# Nanobody variants against a DUF2623 family protein

This site on a DUF2623 family protein from Enterobacterales poses a mixed chemical problem. A binder must cover a largely helical surface of methionine, leucine and alanine while accommodating the aromatic and charged side chains around it. The structures are computed, and each binding change is a model's judgment of the interface, not a measurement.

Target sequence: MNNHFGRGLMAGLAAQNAGPASELSRFCCDYKRGFVLGYAHHLAESLGDENQAAFEAGLLCRAYSLNGEVMSEFFSGGANRLAEKFFCAGYNREQ

Starting nanobody: DVQLVESGGGLVQPGGSLRLSCAASGFTVSTYVMGWFRQAPGKEREFIGTIRRRDGKAWYAVSEKGRFTISRDNSKNTLYLQMNSLRPEDTAVYYCARPQRLGIPDGELYWGQGTLVTVSS

Numbering runs sequentially along each chain, not by an antibody scheme. Each mutant is made from, and compared with, the best design so far, called the reference.

## CDR1 and CDR3 around target M10 and F27

G35H+P105M is predicted to bind far worse. In the reference, CDR1's G35 grazes target M10, while CDR3's P105 rests on target F27 and makes a backbone hydrogen bond to target R26. The mutant cannot be placed reliably, so crowding by histidine and loss of proline's rigidity are only possible explanations.

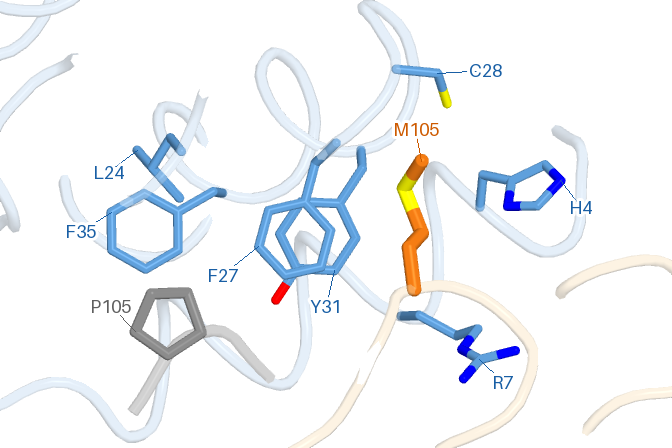
P105M overlaid on the reference pose near target L24, F27, Y31 and F35, with the old side chain gray, the new one orange and target residues blue. Each close-up shows one of several predicted models, with close polar atoms joined by dashes; the text counts only contacts that most of the models share.

G35Y alone is predicted to be severely damaging. No dependable pose emerges, but the loss belongs to this one position. Glycine's lack of a side chain probably leaves room for target M10 that a ring would take away.

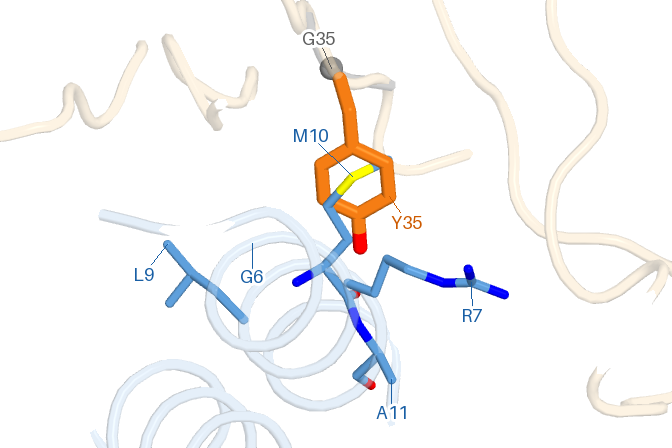
G35Y overlaid on the reference pose, with target G6, R7, L9, M10 and A11.

With D106M+E108Y, the nanobody is predicted to bind worse. Both CDR3 acids make light contact, D106 with target R26, F27 and Y31, and E108 with target R7. Removing negative charge near arginines may cost some attraction, though the new residues cannot be located with confidence.

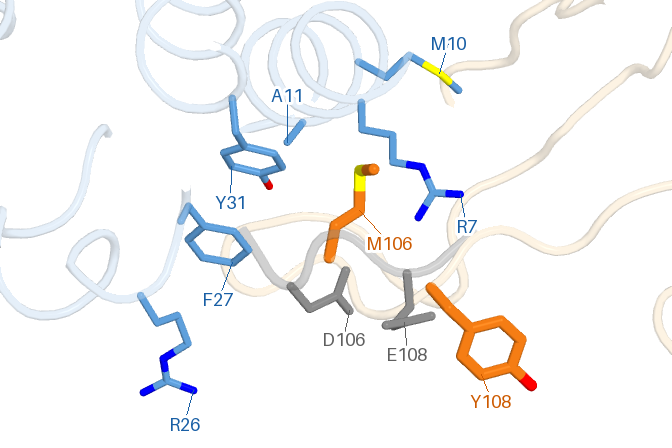
D106M+E108Y with target R7, R26, F27 and Y31.

P99L is predicted to bind much worse. This CDR3 proline lies against target M10, and the mutant has no trustworthy pose. Leucine is also hydrophobic, so the compact ring or its hold on the backbone seems to matter.

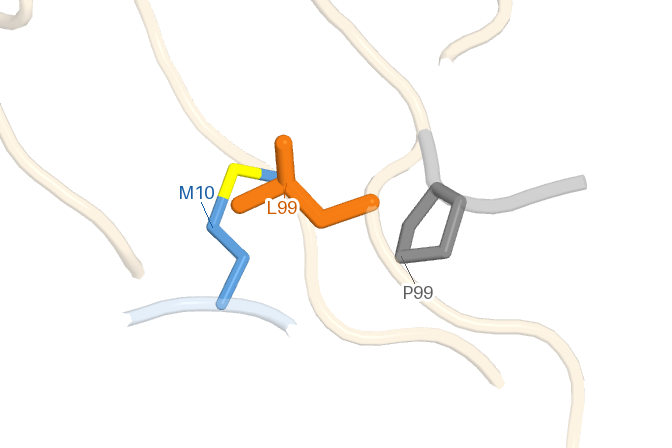
P99L overlaid on the reference pose beside target M10.

V33G+P99V is predicted to be highly damaging. CDR1's V33 covers target M10, L13 and A14, sharing M10 with binder P99. Glycine would remove that cover and valine would loosen the loop, but the mutant's placement is uncertain and the effects cannot be separated.

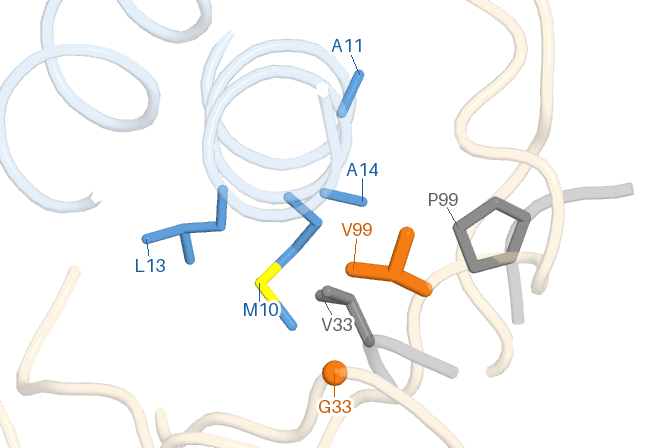
V33G+P99V with target M10, A11, L13 and A14.

I104G+D106S is predicted to bind better and becomes the reference. In CDR3, I104 has no persistent target contact, whereas G104 brushes target A11 and A15. S106 replaces the aspartate's light contacts with a backbone hydrogen bond to target Y31. Smaller residues may let the loop settle closer, although neither mutation is tested alone.

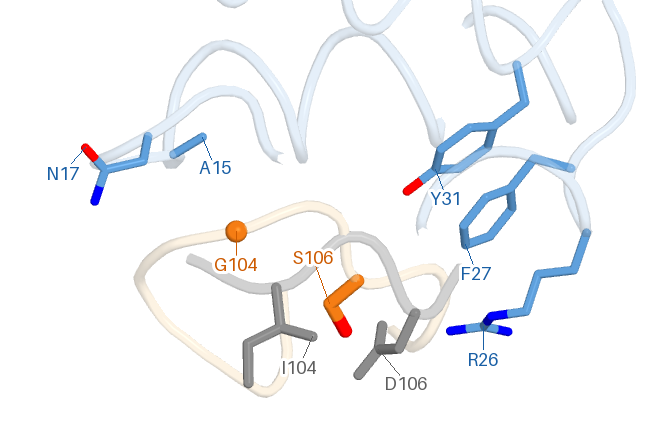
I104G+D106S with target A15, N17, R26, F27 and Y31.

## The loops facing target A14 and E45

R54G+L102P is predicted to be advantageous, and both mutations are carried forward. CDR2's R54 leans on target E45, a contact that glycine gives up, while CDR3 position 102 skims target A14 before and after. The new contacts arise elsewhere: binder F37 reaches target R7, and binder W59 meets target L13 and hydrogen-bonds to target H41. Meanwhile W59 leaves target M1 and F5, and binder R52 leaves target L13. This suggests a resettled interface, attributable only to the pair.

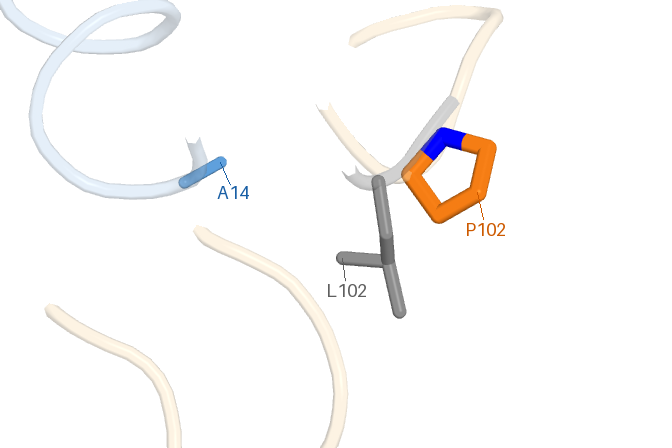
L102P beside target A14.

V33L+G103M is predicted to bind far worse. Binder V33 sits against target M10, L13 and A14, and CDR3's G103 lies just within reach of target A14 and A15. Both mutations add bulk near the same helix end, plausibly too much, but no reliable pose confirms this.

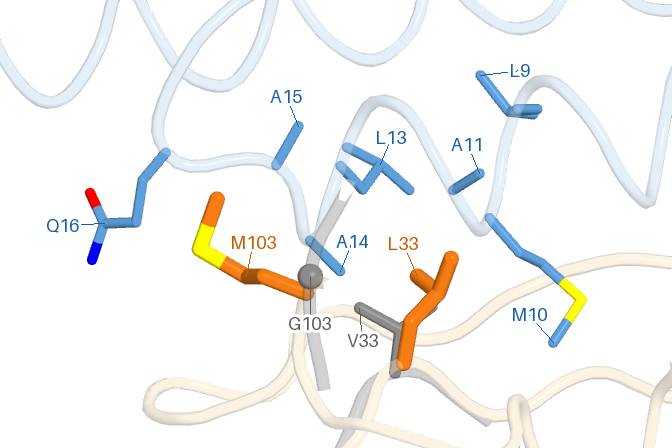
V33L+G103M overlaid on the reference pose, with target M10, L13, A14 and A15.

R52T+R101G is predicted to be tolerated, with too little change to replace the reference. CDR2 position 52 trades a salt bridge with target E45 for packing against target L13, while CDR3 position 101 has no lasting contact either way. Binder S106 gains contact with target F27, but binder W59 loses its packing against target L13 and its hydrogen bond to target H41, and binder G107 its bond to target R7. The salt bridge appears replaceable in this setting.

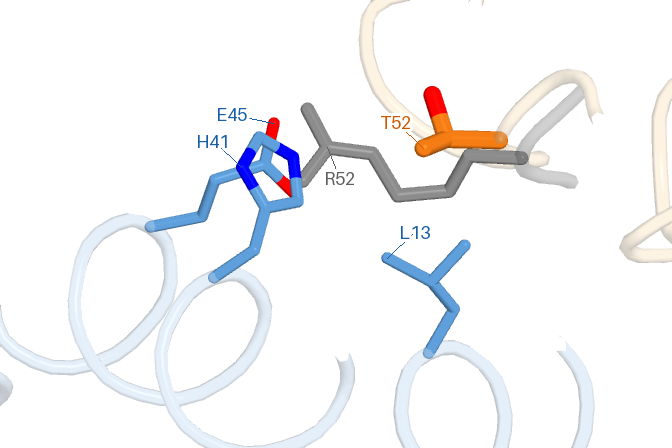
R52T with target L13, H41 and E45.

## The surface along the target's first helix

V33W+G107Q is predicted to be very damaging. Tryptophan is much larger than the valine that fits against target M10, L13 and A14. Glutamine could also disturb the backbone hydrogen bond from CDR3's G107 to target R7. Both ideas are inferences, since the mutant finds no convincing pose.

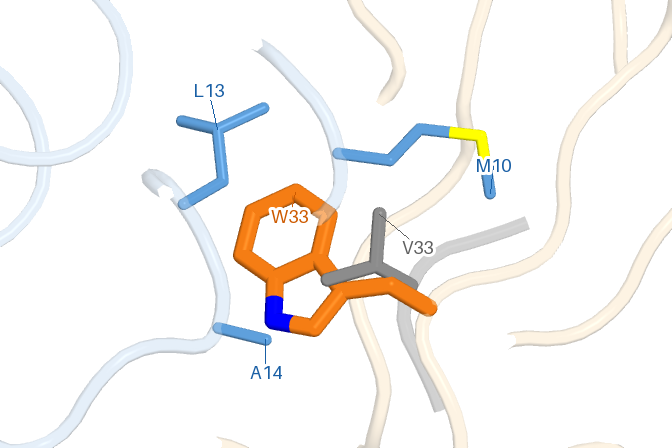
V33W with target M10, L13 and A14.

M34V is predicted to bind about as well as the reference and is not kept. Either CDR1 residue only grazes target M10, although binder F37 loses contact with target R7. This side chain usually points into the nanobody core, which may explain the indifference.

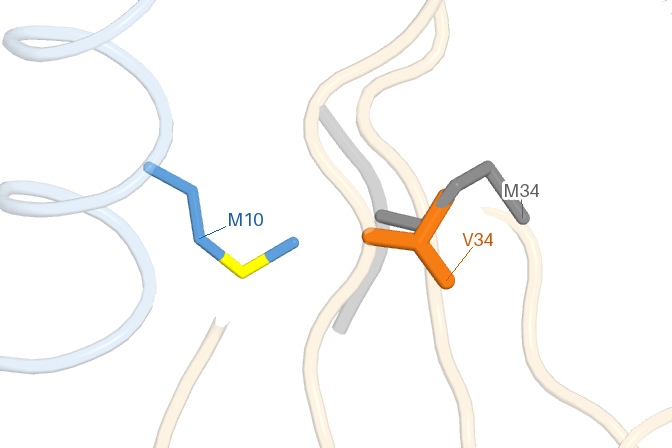
M34V beside target M10.

With G35V, the nanobody is predicted to bind much worse. The mutant cannot be placed confidently, just as with tyrosine here. Even a modest branched side chain seems too large for the space beside target M10.

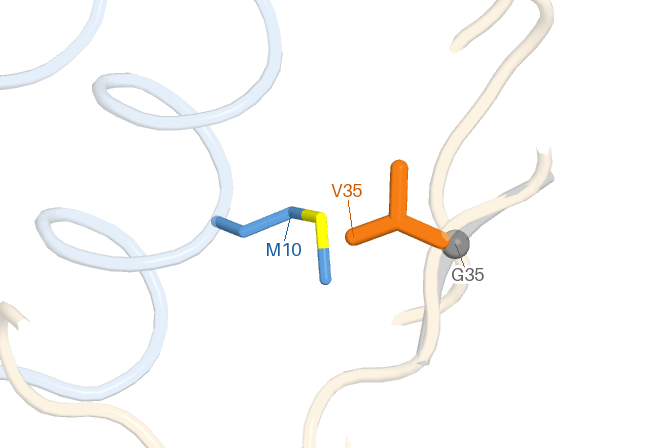
G35V overlaid on the reference pose beside target M10.

W59N+G103Y is predicted to be strongly damaging. CDR2's W59 spans target L9, L13 and H41 and hydrogen-bonds to the histidine, covering more surface than asparagine could. Tyrosine adds a ring where binder G103 approaches target A14 and A15. The pose is unresolved, and either change could be responsible.

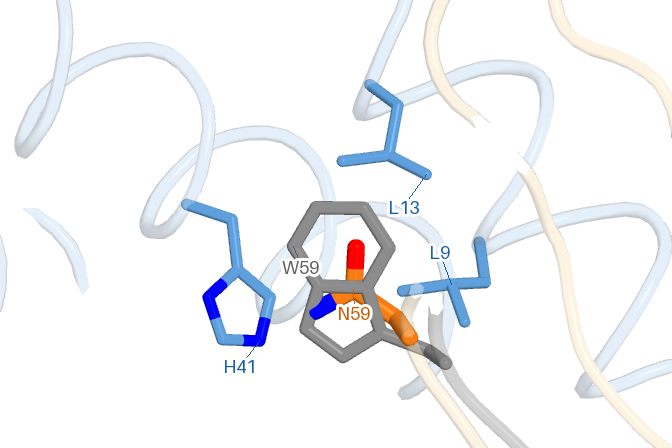
W59N with target L9, L13 and H41.

## The CDR2 and CDR3 flanks

D55S is predicted to bind better and joins the reference. CDR2's D55 holds a negative charge close to target E45, whereas serine hydrogen-bonds to that glutamate. Replacing repulsion with a neutral donor is the likely benefit. Binder F37 also gains contact with target G6, and binder T50 and R52 with target L13, while binder W59 loses its L13 contact and its hydrogen bond to target H41.

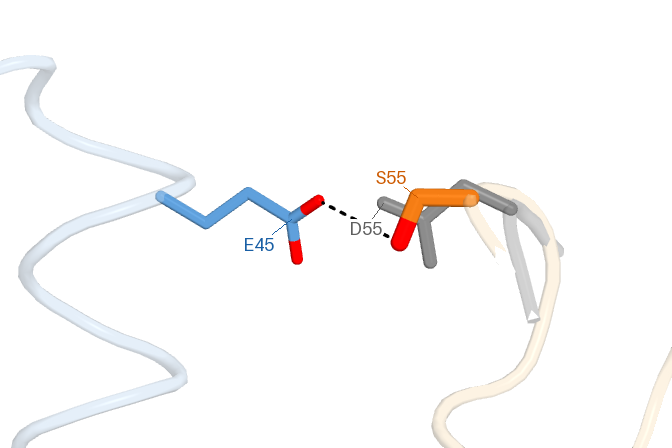
D55S beside target E45.

V33Y+G107Y is predicted to bind far worse. Binder Y33 still touches target L13 and A14 but loses M10. Binder Y107 keeps the backbone bond to target R7, lies against target H4, F27 and Y31, and hydrogen-bonds to the backbone of target C28. Elsewhere, binder F37 leaves target G6, and binder W59 replaces T50 and R52 on target L13. The added peripheral contacts apparently cannot offset disturbed central packing.

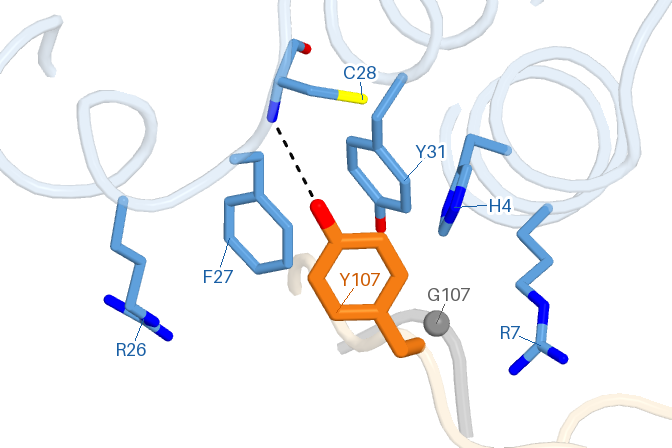
G107Y with target H4, R7, F27, C28 and Y31.

R52N+R53Y is predicted to be damaging. In this reference, CDR2's R52 contacts target L13 and hydrogen-bonds to target H41, while its neighbour R53 rests on target A14 and bonds to its backbone. N52 bonds to target E45 instead, and Y53 only brushes target L13, A14 and H42. Given the earlier tolerance of threonine at 52, losing R53 may matter more, but no mutant isolates it.

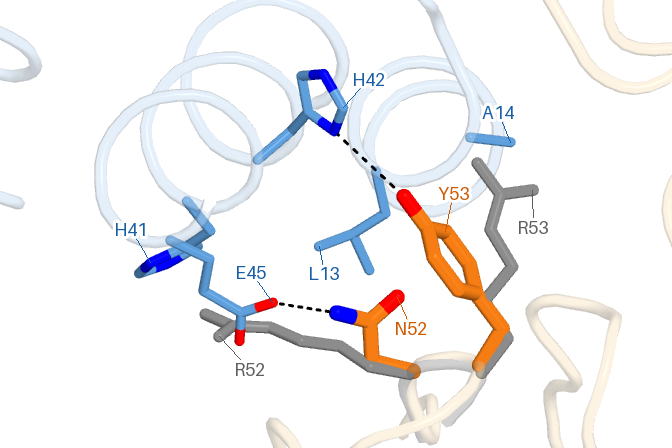
R52N+R53Y with target L13, A14, H41, H42 and E45.

A97L+P105D is predicted to bind much worse. In CDR3, A97 lightly touches target M10, and P105 nestles among target E23, L24, F27 and F35 with a backbone bond to target R26. Leucine may crowd the methionine, and aspartate would bring charge into a largely hydrophobic patch beside a glutamate. No dependable pose distinguishes these explanations.

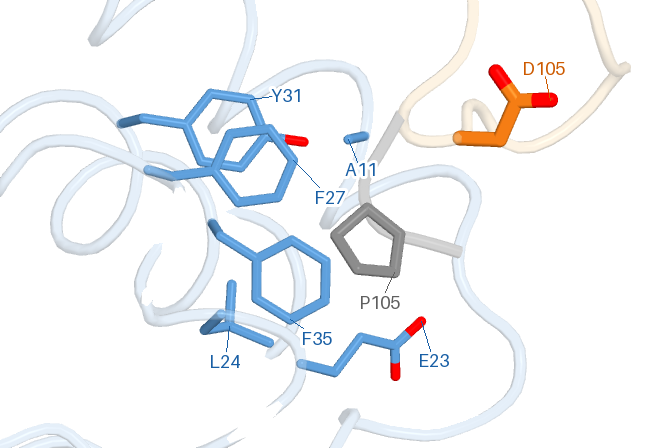
P105D overlaid on the reference pose, with target E23, L24, F27, Y31 and F35.

## The interface as a whole

The best design carries R54G+D55S+L102P+I104G+D106S. It is predicted to bind far better than the start, with moderate confidence in the modelled interface.

Final sequence: DVQLVESGGGLVQPGGSLRLSCAASGFTVSTYVMGWFRQAPGKEREFIGTIRRGSGKAWYAVSEKGRFTISRDNSKNTLYLQMNSLRPEDTAVYYCARPQRPGGPSGELYWGQGTLVTVSS

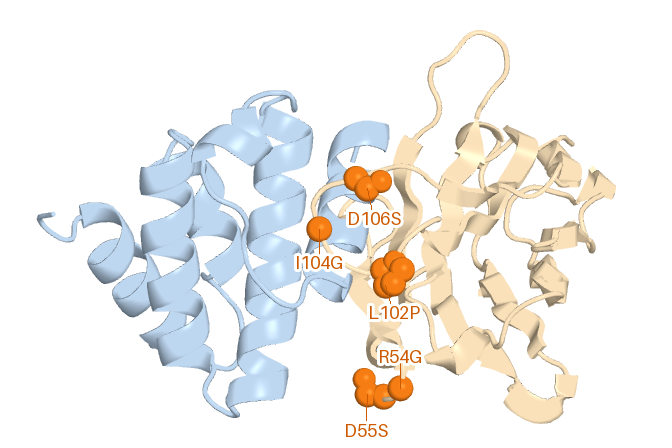
The final complex, with the target pale blue, the binder pale orange and side chains that differ from the start as orange spheres.

The predictions favor a close hydrophobic fit around target M10, L13 and A14: glycine at binder position 35, proline at 99 and probably valine at 33, which is only changed in pairs. Binder F37, F47, T50, A61 and L109 extend the contact along the target's first residues and helix but are untested. The broad ring of binder W59 and the backbone-binding R53 also appear worth keeping.

On the flanks, the predictions favor a neutral hydrogen-bond donor at binder position 55, facing target E45, and a compact CDR3 stretch of G103, G104, P105, S106 and G107. Its proline supplies packing against the target's aromatic patch, and its backbone bonds to target R7, R26 and Y31. A salt bridge to E45 appears optional. The clearest things to avoid are added bulk beside target M10 and an acid facing target E45, and every mutant that puts a large side chain into that CDR3 stretch is also predicted to bind worse.